# Reading an antibody interface, substitution by substitution

The surface covered by this antibody Fv lay on a carboxypeptidase regulatory-like domain-containing protein. It comprised a loop bearing proline, asparagine and arginine side chains, together with parts of the neighbouring strands.

Target: MLRRALVFRSLSIAISVAAFGCGGAADGPPREPVYGAVTFDGKPLEKGLITFTPANGGELVVSGLILDGQFSLTREEGPGLGPHRVDIWSKQATGRILPNPDDPGNPVPEQKEVIPPQFNINSRLAADVAQGGDNKFDYDLRPAAGTAKKLALKSKR

Starting design: VH: QVQLVQSGAEVKKPGASVKVSCKASGYTFTDHMLNWMRQAPGQGLEWMGWIEPLKEYTTYADKFQGRVTFTLDTSISTAYMELSRLRSDDTAVYYCARIQKLTVFAPVPAIWGQGTLVTVSS VL: DVVMTQSPLSLPVTLGQPASISCRSSQSNKNPNVVILYHWYLQKPGQSPQLLIYEVSKRASGVPDRFSGSGSGTDFTLKISRVEAEDVGVYYCMQDYLGVLTFGQGTKLEIK

Folding the sequences together gives this model.
Amino acid sequence: MLRRALVFRSLSIAISVAAFGCGGAADGPPREPVYGAVTFDGKPLEKGLITFTPANGGELVVSGLILDGQFSLTREEGPGLGPHRVDIWSKQATGRILPNPDDPGNPVPEQKEVIPPQFNINSRLAADVAQGGDNKFDYDLRPAAGTAKKLALKSKR
Amino acid sequence: QVQLVQSGAEVKKPGASVKVSCKASGYTFTDHMLNWMRQAPGQGLEWMGWIEPLKEYTTYADKFQGRVTFTLDTSISTAYMELSRLRSDDTAVYYCARIQKLTVFAPVPAIWGQGTLVTVSS
Amino acid sequence: DVVMTQSPLSLPVTLGQPASISCRSSQSNKNPNVVILYHWYLQKPGQSPQLLIYEVSKRASGVPDRFSGSGSGTDFTLKISRVEAEDVGVYYCMQDYLGVLTFGQGTKLEIK
């Protein structure tokens, strides 16, 4: 588990839960639908989580599922207007089963985050959400061209 | 108070390796990425890469790929940069730098070690 | 490869006068879904670099308000409204693209 993601989110987070249907659009910031595609190493990201965090001082943080490389948030689920930081996560099973300290009788699959930190805890991914526009955002998760070609290192313990 | 304290100056011959240490204090070591930079005498700053200490992800700049390795010893809050097959143009001051969370977007290198002079000469 | 070009490379300034440093990125902004971040550092004589301006225009903690940053696209400017003796050093712009950091060549500011 990445402590940096938790700390970074804590700095941003104090915050918002979108309450669908309760209080309506009249009581909250205007929201817009967003959708798009996510690829990782040239392939559709089979499953993951995409999070939109306002960059303009807003408090409305929203998330959606990525399935088969696609995500879609309805207007009721979607972010507010303006610039957002985008984080992308995808925990995948390792094949091992671990004890569950919160429920010892029900062990769980070990999962590890496979998305490099420059796309989540240290993200530079963005979405500038427009009112009434086509808010399509596509993300191709690869190392930056020309300088960083591989993300690899043995864990040292 | 957050500090990064680097190892002392080194003199090496071409073809050798050097390992520079960067000891962190004043924060939880695994909470923040470290960047490595260098500065040849009279020249500008050059980025070498970063290490994320919790999962130990590394990224190396293309120029150094295959010659540089970043490692950690979390028990003593220390990062290491090892540069192999040294050449005379590797003579530089080497810096570690910790990110600082200043905005919603990616944090920026803001807290720098004092630098370590590595001299490579025949 | 990204190149950050600073101008001028040498900047002699009379004490109390304004100074301006330009920085230009060779990288076109081809991906609207990635934010490219730009920062300024000051390296005073004999010291490590220190963060001066982050995200184009935001002053780091403790940086006097005589320092200001501006710019958009690929062109950025650092201004000092009145140069003081403590402002002597080398100024670097820096681009952060998906975690890859690129520094400009540096601008050496000196008092005439």

Every structure and outcome here was computed, and none was confirmed by experiment. The prefixes H: and L: mark the antibody's heavy and light chains, and unprefixed residues belong to the target. Numbering is sequential along each chain.

Initially, CDR-H2 lay against Pro117 and Ile121, while CDR-H3 stretched from Ala55 and Arg85 to Asn122 and Ala126. The light chain met Arg124, Ala126 and the strand around Asp138. Each variant was built on the running best and compared with it.

## 1. H:Lys101→Phe

H:Lys101, in CDR-H3, had no consistent contact with the target. With H:Lys101→Phe, the binder was predicted to grip the target worse. The variant could not be placed reliably, so contacts did not explain the loss.

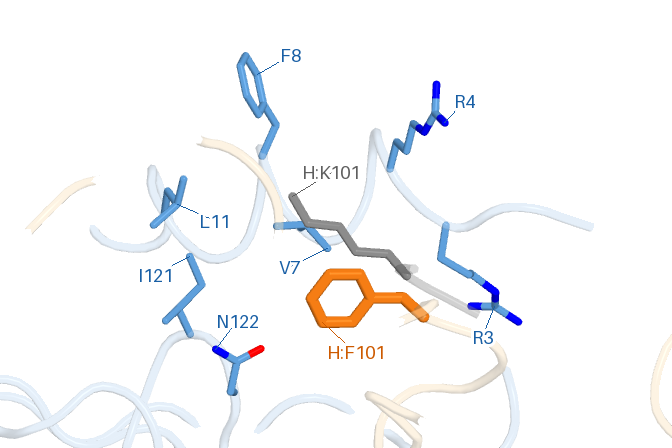
H:Lys101→Phe near target Phe8, Ile121 and Asn122, with the old side chain gray, the new one orange and target residues blue. Dashes in these pictures mark polar contacts in a single prediction; some don't hold up in repeat predictions, and the text doesn't count them.

## 2. H:Thr58→Ile

H:Thr58, in CDR-H2, only grazed Lys150. With H:Thr58→Ile, the modelled complex seemed more tightly bound, and this became the running best. Isoleucine brushed Lys149 and Leu151, while L:Leu98 settled against Phe119. A nonpolar side chain may have suited the neighbourhood of Leu151, although such faint contacts were thin evidence.

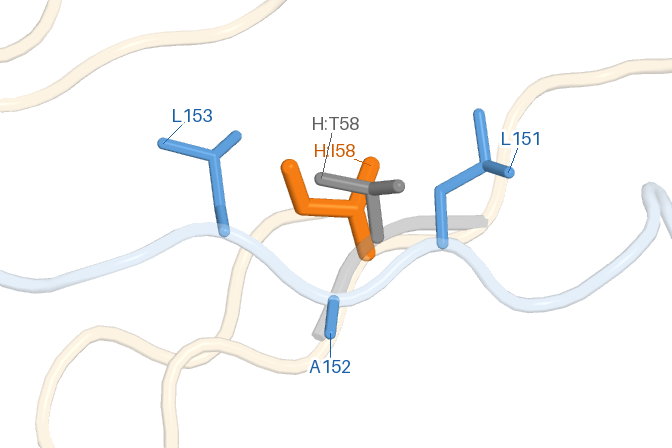
H:Thr58→Ile beside target Leu151, Ala152 and Leu153.

## 3. H:Phe105→Ile/L:Leu37→Tyr

H:Phe105, in CDR-H3, rested against Ala55, Arg85 and Ala126, and L:Leu37, in CDR-L1, against Arg124. As a variant of the running best, this pair was a weaker predicted binder. No dependable binding geometry emerged. Losing a flat ring or crowding Arg124 could each have been responsible.

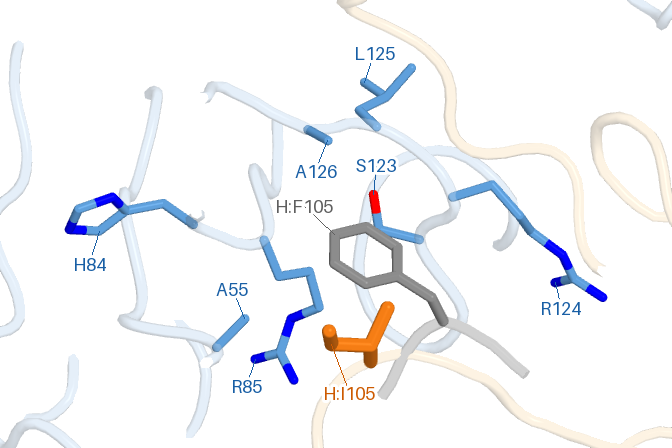
H:Phe105→Ile among target Ala55, Arg85, Arg124 and Ala126.

## 4. L:Asp96→Gln

L:Asp96, in CDR-L3, formed a salt bridge with Arg124. L:Asp96→Gln was expected to weaken binding greatly, and the antibody's placement became uncertain. Glutamine can hydrogen-bond but cannot balance arginine's positive charge, so the loss suggested that this ion pair anchored the interface.

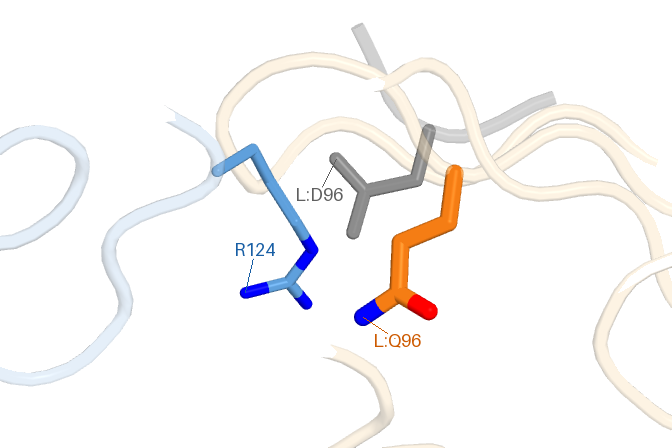
L:Asp96→Gln beside target Arg124.

## 5. H:Glu52→Gln/H:Lys55→Met

In CDR-H2 of the running best, H:Glu52 had no stable contact and H:Lys55 just reached Trp89. With both substitutions, the binder was predicted to grip better, and both were carried forward.

Glutamine and methionine each lay against Pro117 and Ile121, with methionine also meeting Glu113. L:Val100 gained contact with Ala144, while L:Leu98 left Phe119. Uncharged side chains probably suited the nonpolar proline and isoleucine because they shed water more easily, though neither substitution could be credited alone.

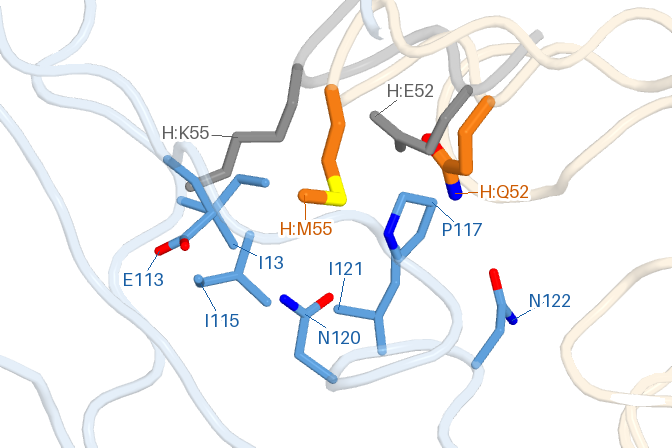
H:Glu52→Gln/H:Lys55→Met near target Glu113, Pro117, Ile121 and Asn122.

## 6. H:Gln100→Glu

H:Gln100, in CDR-H3, made no lasting target contact. With H:Gln100→Glu, the computed complex seemed more tightly bound, giving a new running best. Glutamate made no lasting contact either, leaving the gain unexplained. Longer-range attraction to the target's arginines was one possibility.

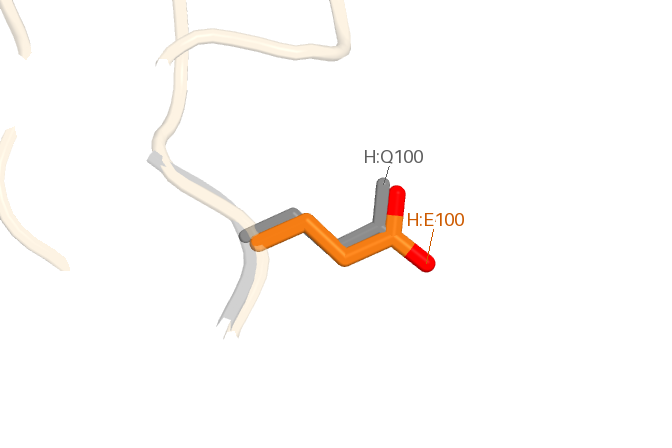
H:Gln100→Glu, with no target residue close enough to draw.

## 7. H:Phe105→Gly/L:Asn33→Tyr

H:Phe105 covered Ala55, Arg85 and Ala126. L:Asn33, in CDR-L1, hydrogen-bonded to the backbones of Ala126 and Asp138 and touched Tyr139. This variant was a weaker predicted binder than the running best.

Glycine only skimmed Arg85, and hydrogen bonds from H:Gln52 to Asn122, H:Val104 to Arg85 and H:Ala106 to Ser123 disappeared. Tyrosine kept the Ala126 bond, bonded to the Lys136 backbone and lay along Phe137 to Tyr139. Glycine's flexibility and missing ring may have loosened CDR-H3, outweighing anything tyrosine offered.

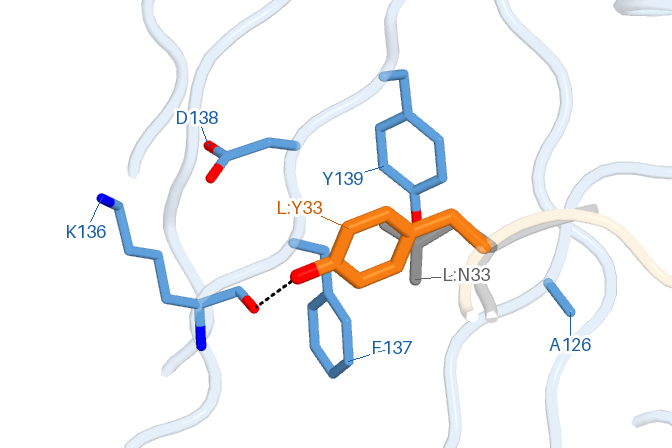
L:Asn33→Tyr beside target Ala126 and Lys136 to Tyr139.

## 8. H:Met33→Tyr/L:Gly99→Asn

H:Met33, in CDR-H1, leaned on Asn122, while L:Gly99, in CDR-L3, scarcely reached Arg124. Together, the substitutions were expected to weaken binding.

Both new residues touched and hydrogen-bonded to Asn122, and L:Asn99 also met Gln118. However, H:Gln52 lost its own Asn122 bond and its Pro117 contact, and H:Met55 left Ile121. The larger side chains may have displaced partners that already fitted well.

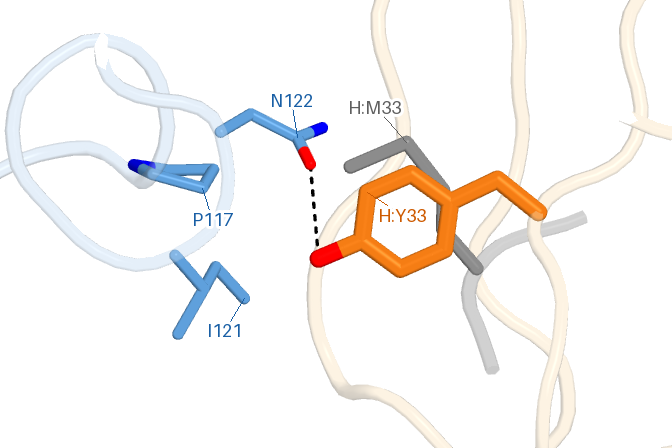
H:Met33→Tyr near target Pro117, Ile121 and Asn122.

## 9. L:Val35→Asn

L:Val35, in CDR-L1, shared a backbone-to-backbone hydrogen bond with Arg124. With L:Val35→Asn, the binder was predicted to grip about the same, so valine stayed. The bond persisted, while H:Tyr57 gained contact with Lys149 and H:Ala106 lost its bond to Ser123. The position probably tolerated the change because it bound through its main chain.

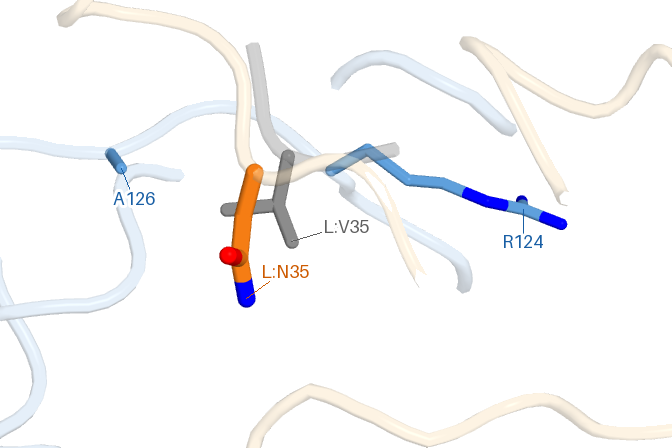
L:Val35→Asn beside target Arg124 and Ala126.

## 10. L:Asn29→Pro

L:Asn29, also in CDR-L1, had no regular partner on the target. With L:Asn29→Pro, the modelled complex seemed just as tightly bound, and the running best stood. Proline found no partner either, and the loop apparently accommodated its rigidity. New contacts from H:Glu56 to Leu151 and H:Tyr57 to Ala148 brought no evident benefit.

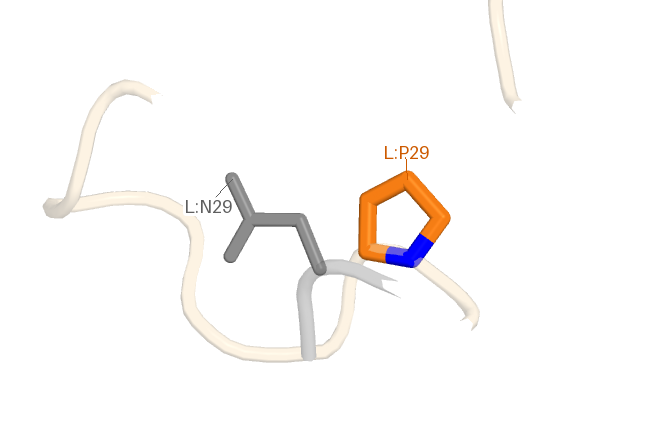
L:Asn29→Pro, with no target residue near enough to show.

## 11. H:Met55→Phe

H:Met55 lay across Glu113, Pro117 and Ile121. As a variant of the running best, H:Met55→Phe was a weaker predicted binder. The ring reached Trp89 and kept Glu113 and Ile121, but gave up Pro117. H:Met33 and H:Gln52 also lost their interactions with Asn122. Flexible methionine probably followed this surface better than a rigid ring.

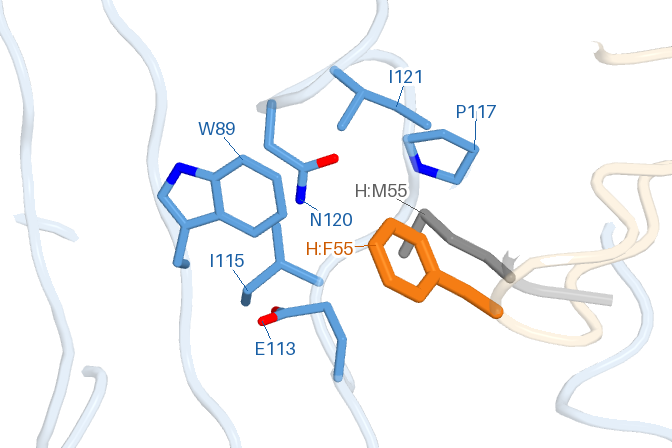
H:Met55→Phe among target Trp89, Glu113, Pro117 and Ile121.

## 12. H:Met33→Arg/H:Ile58→Ala

H:Met33 sat against Asn122, and H:Ile58 lightly brushed Lys149 to Leu151. This pair was expected to weaken binding severely. No trustworthy arrangement of the complex was found. Arginine may have brought unwelcome bulk and charge to an already basic site, but its effect could not be separated from that of shortening the isoleucine.

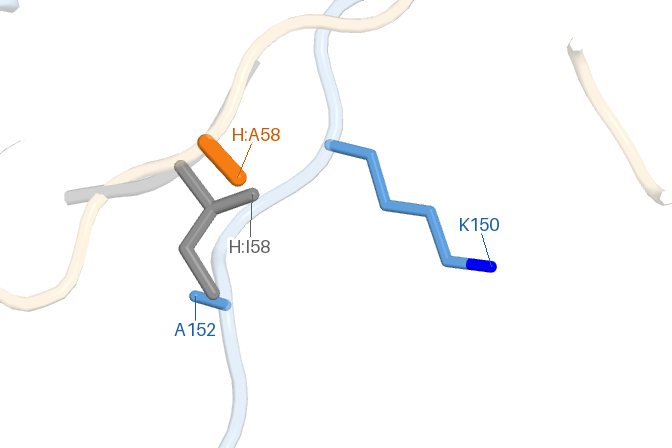
H:Ile58→Ala near target Lys150 and Ala152.

## 13. H:Trp50→Met/H:Pro107→Glu

H:Trp50, in CDR-H2, pressed against Pro117, and H:Pro107, in CDR-H3, against Asn122. With both replaced, the binder was predicted to grip better and became the running best.

Methionine hardly touched Pro117, whereas glutamate kept the Asn122 contact and added a hydrogen bond. H:Phe105 and L:Leu37 closed onto Arg124, and L:Leu98 regained Phe119. In exchange, H:Phe105 left Ala55 and H:Ala106 released Ser123 and Arg124. The new bond or the wider repacking may have helped, but neither substitution was tested alone.

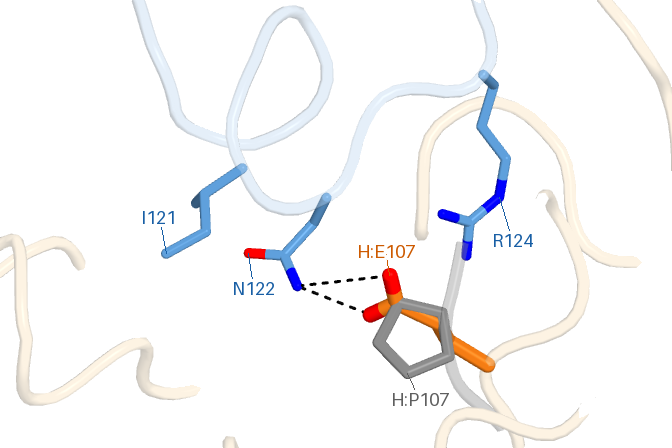
H:Pro107→Glu beside target Ile121, Asn122 and Arg124.

## 14. H:Phe105→Glu/L:Leu98→Gln

H:Phe105 now lay against Arg85, Arg124 and Ala126, while L:Leu98, in CDR-L3, nestled among Gln118, Phe119, Arg124 and Ala144. With these substitutions, the computed complex seemed far more loosely bound.

The new glutamate contacted only Ala55, and glutamine made merely glancing contacts. A new salt bridge between H:Glu107 and Arg124 did not compensate. Lost nonpolar packing at either or both positions was the likely cause.

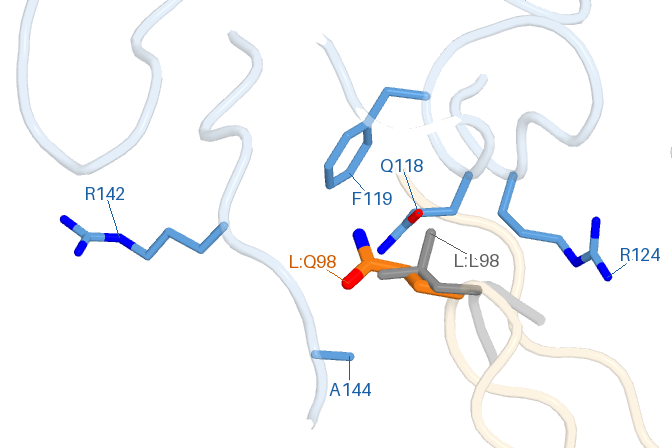
L:Leu98→Gln among target Gln118, Phe119, Arg124, Arg142 and Ala144.

## 15. H:Glu56→Ile/H:Phe105→Asp

H:Glu56, in CDR-H2, skirted Leu151 to Leu153, and H:Phe105 spanned Arg85, Arg124 and Ala126. This variant was a much weaker predicted binder than the running best.

Isoleucine settled on Leu153, but aspartate only grazed Ala55 and Arg85. H:Glu107 again paired with Arg124, while H:Gln52 lost its Asn122 bond. The likeliest reading was that a short acid could not replace the broad face of a ring, even beside arginines.

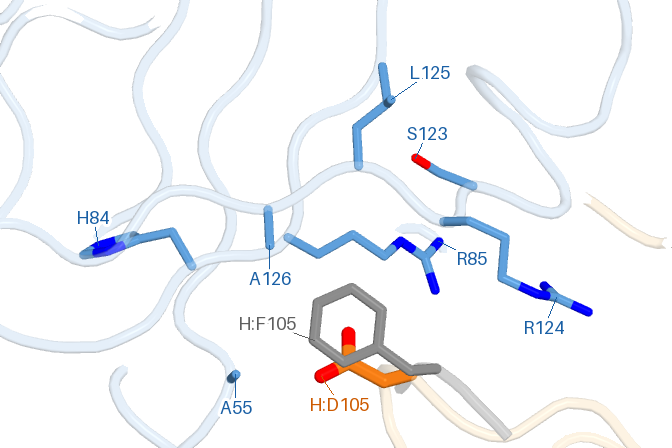
H:Phe105→Asp among target Ala55, Arg85, Arg124 and Ala126.

## 16. L:Asn33→Tyr/L:Asp96→Trp

L:Asn33 engaged Ala126, Asp138 and Tyr139, and L:Asp96 held its salt bridge to Arg124. Replacing both was expected to weaken binding sharply. The complex was too uncertain for contacts to be read. Losing the salt bridge probably dominated, given the similar result with L:Asp96→Gln alone.

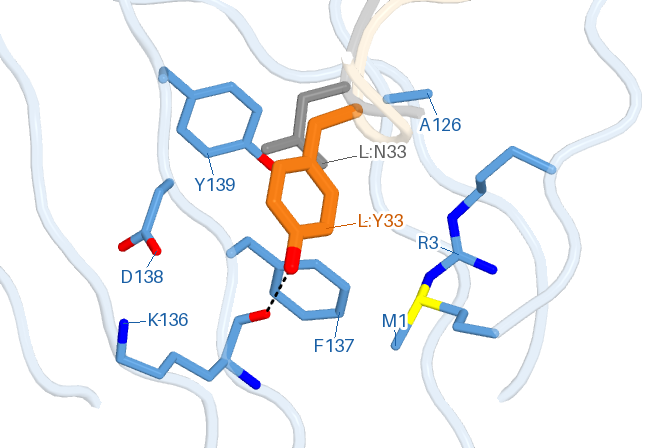
L:Asn33→Tyr near target Ala126 and Lys136 to Tyr139.

## 17. H:Glu107→Tyr

H:Glu107 touched and hydrogen-bonded to Asn122. With H:Glu107→Tyr, the binder was predicted to grip about equally well, so glutamate stayed. Tyrosine bonded to Arg85 and the Ile121 backbone and lay against Asn122 and Arg124, while L:Leu98 lost Arg124. These exchanges apparently balanced, suggesting that negative charge was dispensable here.

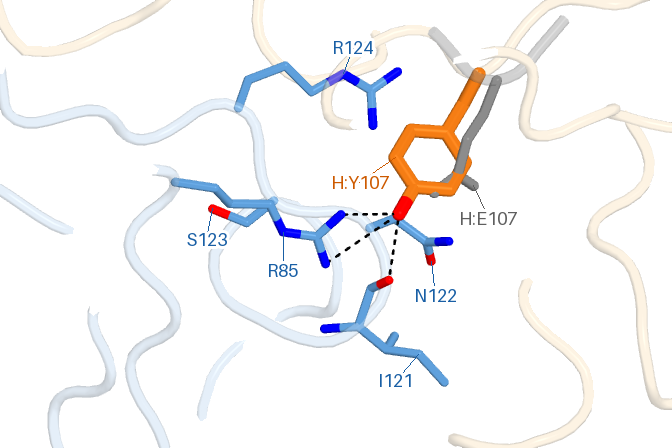
H:Glu107→Tyr among target Arg85, Ile121, Asn122 and Arg124.

## The overall best design

Variant 13 was the overall best, with far stronger predicted binding than the start and a confidently modelled interface. It carried H:Trp50→Met/H:Glu52→Gln/H:Lys55→Met/H:Thr58→Ile/H:Gln100→Glu/H:Pro107→Glu and an unchanged light chain. Heavy-chain framework residues also contacted the target, with H:Tyr60 and H:Asp62 forming backbone hydrogen bonds to Ala148 and Gly146, respectively.

Final design: VH: QVQLVQSGAEVKKPGASVKVSCKASGYTFTDHMLNWMRQAPGQGLEWMGMIQPLMEYITYADKFQGRVTFTLDTSISTAYMELSRLRSDDTAVYYCARIEKLTVFAEVPAIWGQGTLVTVSS VL: DVVMTQSPLSLPVTLGQPASISCRSSQSNKNPNVVILYHWYLQKPGQSPQLLIYEVSKRASGVPDRFSGSGSGTDFTLKISRVEAEDVGVYYCMQDYLGVLTFGQGTKLEIK

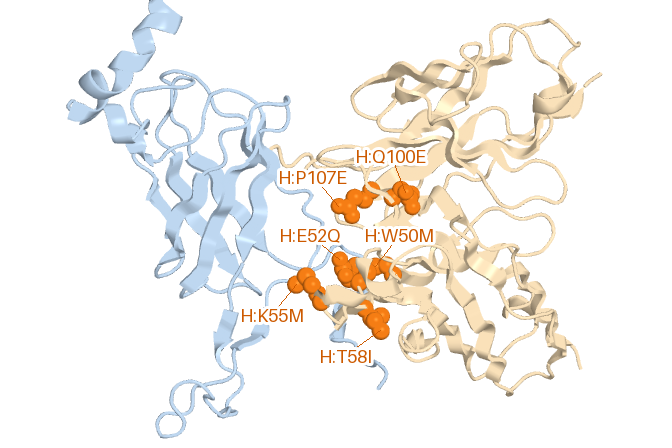
The whole final complex, with the target pale blue, the binder pale orange and side chains that differ from the start as orange spheres.

## What this target wanted from a binder

The predictions favored surrounding Arg124 with both charge and nonpolar surface: an acid at L:96, an aromatic ring at H:105 and leucine at L:98. Evidence was most direct for L:Asp96, which was replaced alone. Every variant lacking H:Phe105 or L:Leu98 fared worse, but each carried a second substitution.

Over Pro117, Ile121 and Asn122, they favored flexible, uncharged side chains, namely glutamine at H:52 and methionine at H:33 and H:55. A hydrogen-bonding glutamate or tyrosine at H:107 did well alongside H:Met50. H:Ile58 and H:Glu100 each improved predicted binding for less visible reasons, while L:35, which bound through its backbone, accepted valine or asparagine.

The predictions argued against neutralizing L:Asp96, shrinking or acidifying H:Phe105, placing phenylalanine at H:55 or H:101, and putting bulkier residues at H:33. They also discouraged adding hydrogen bonds at the expense of contacts already in place.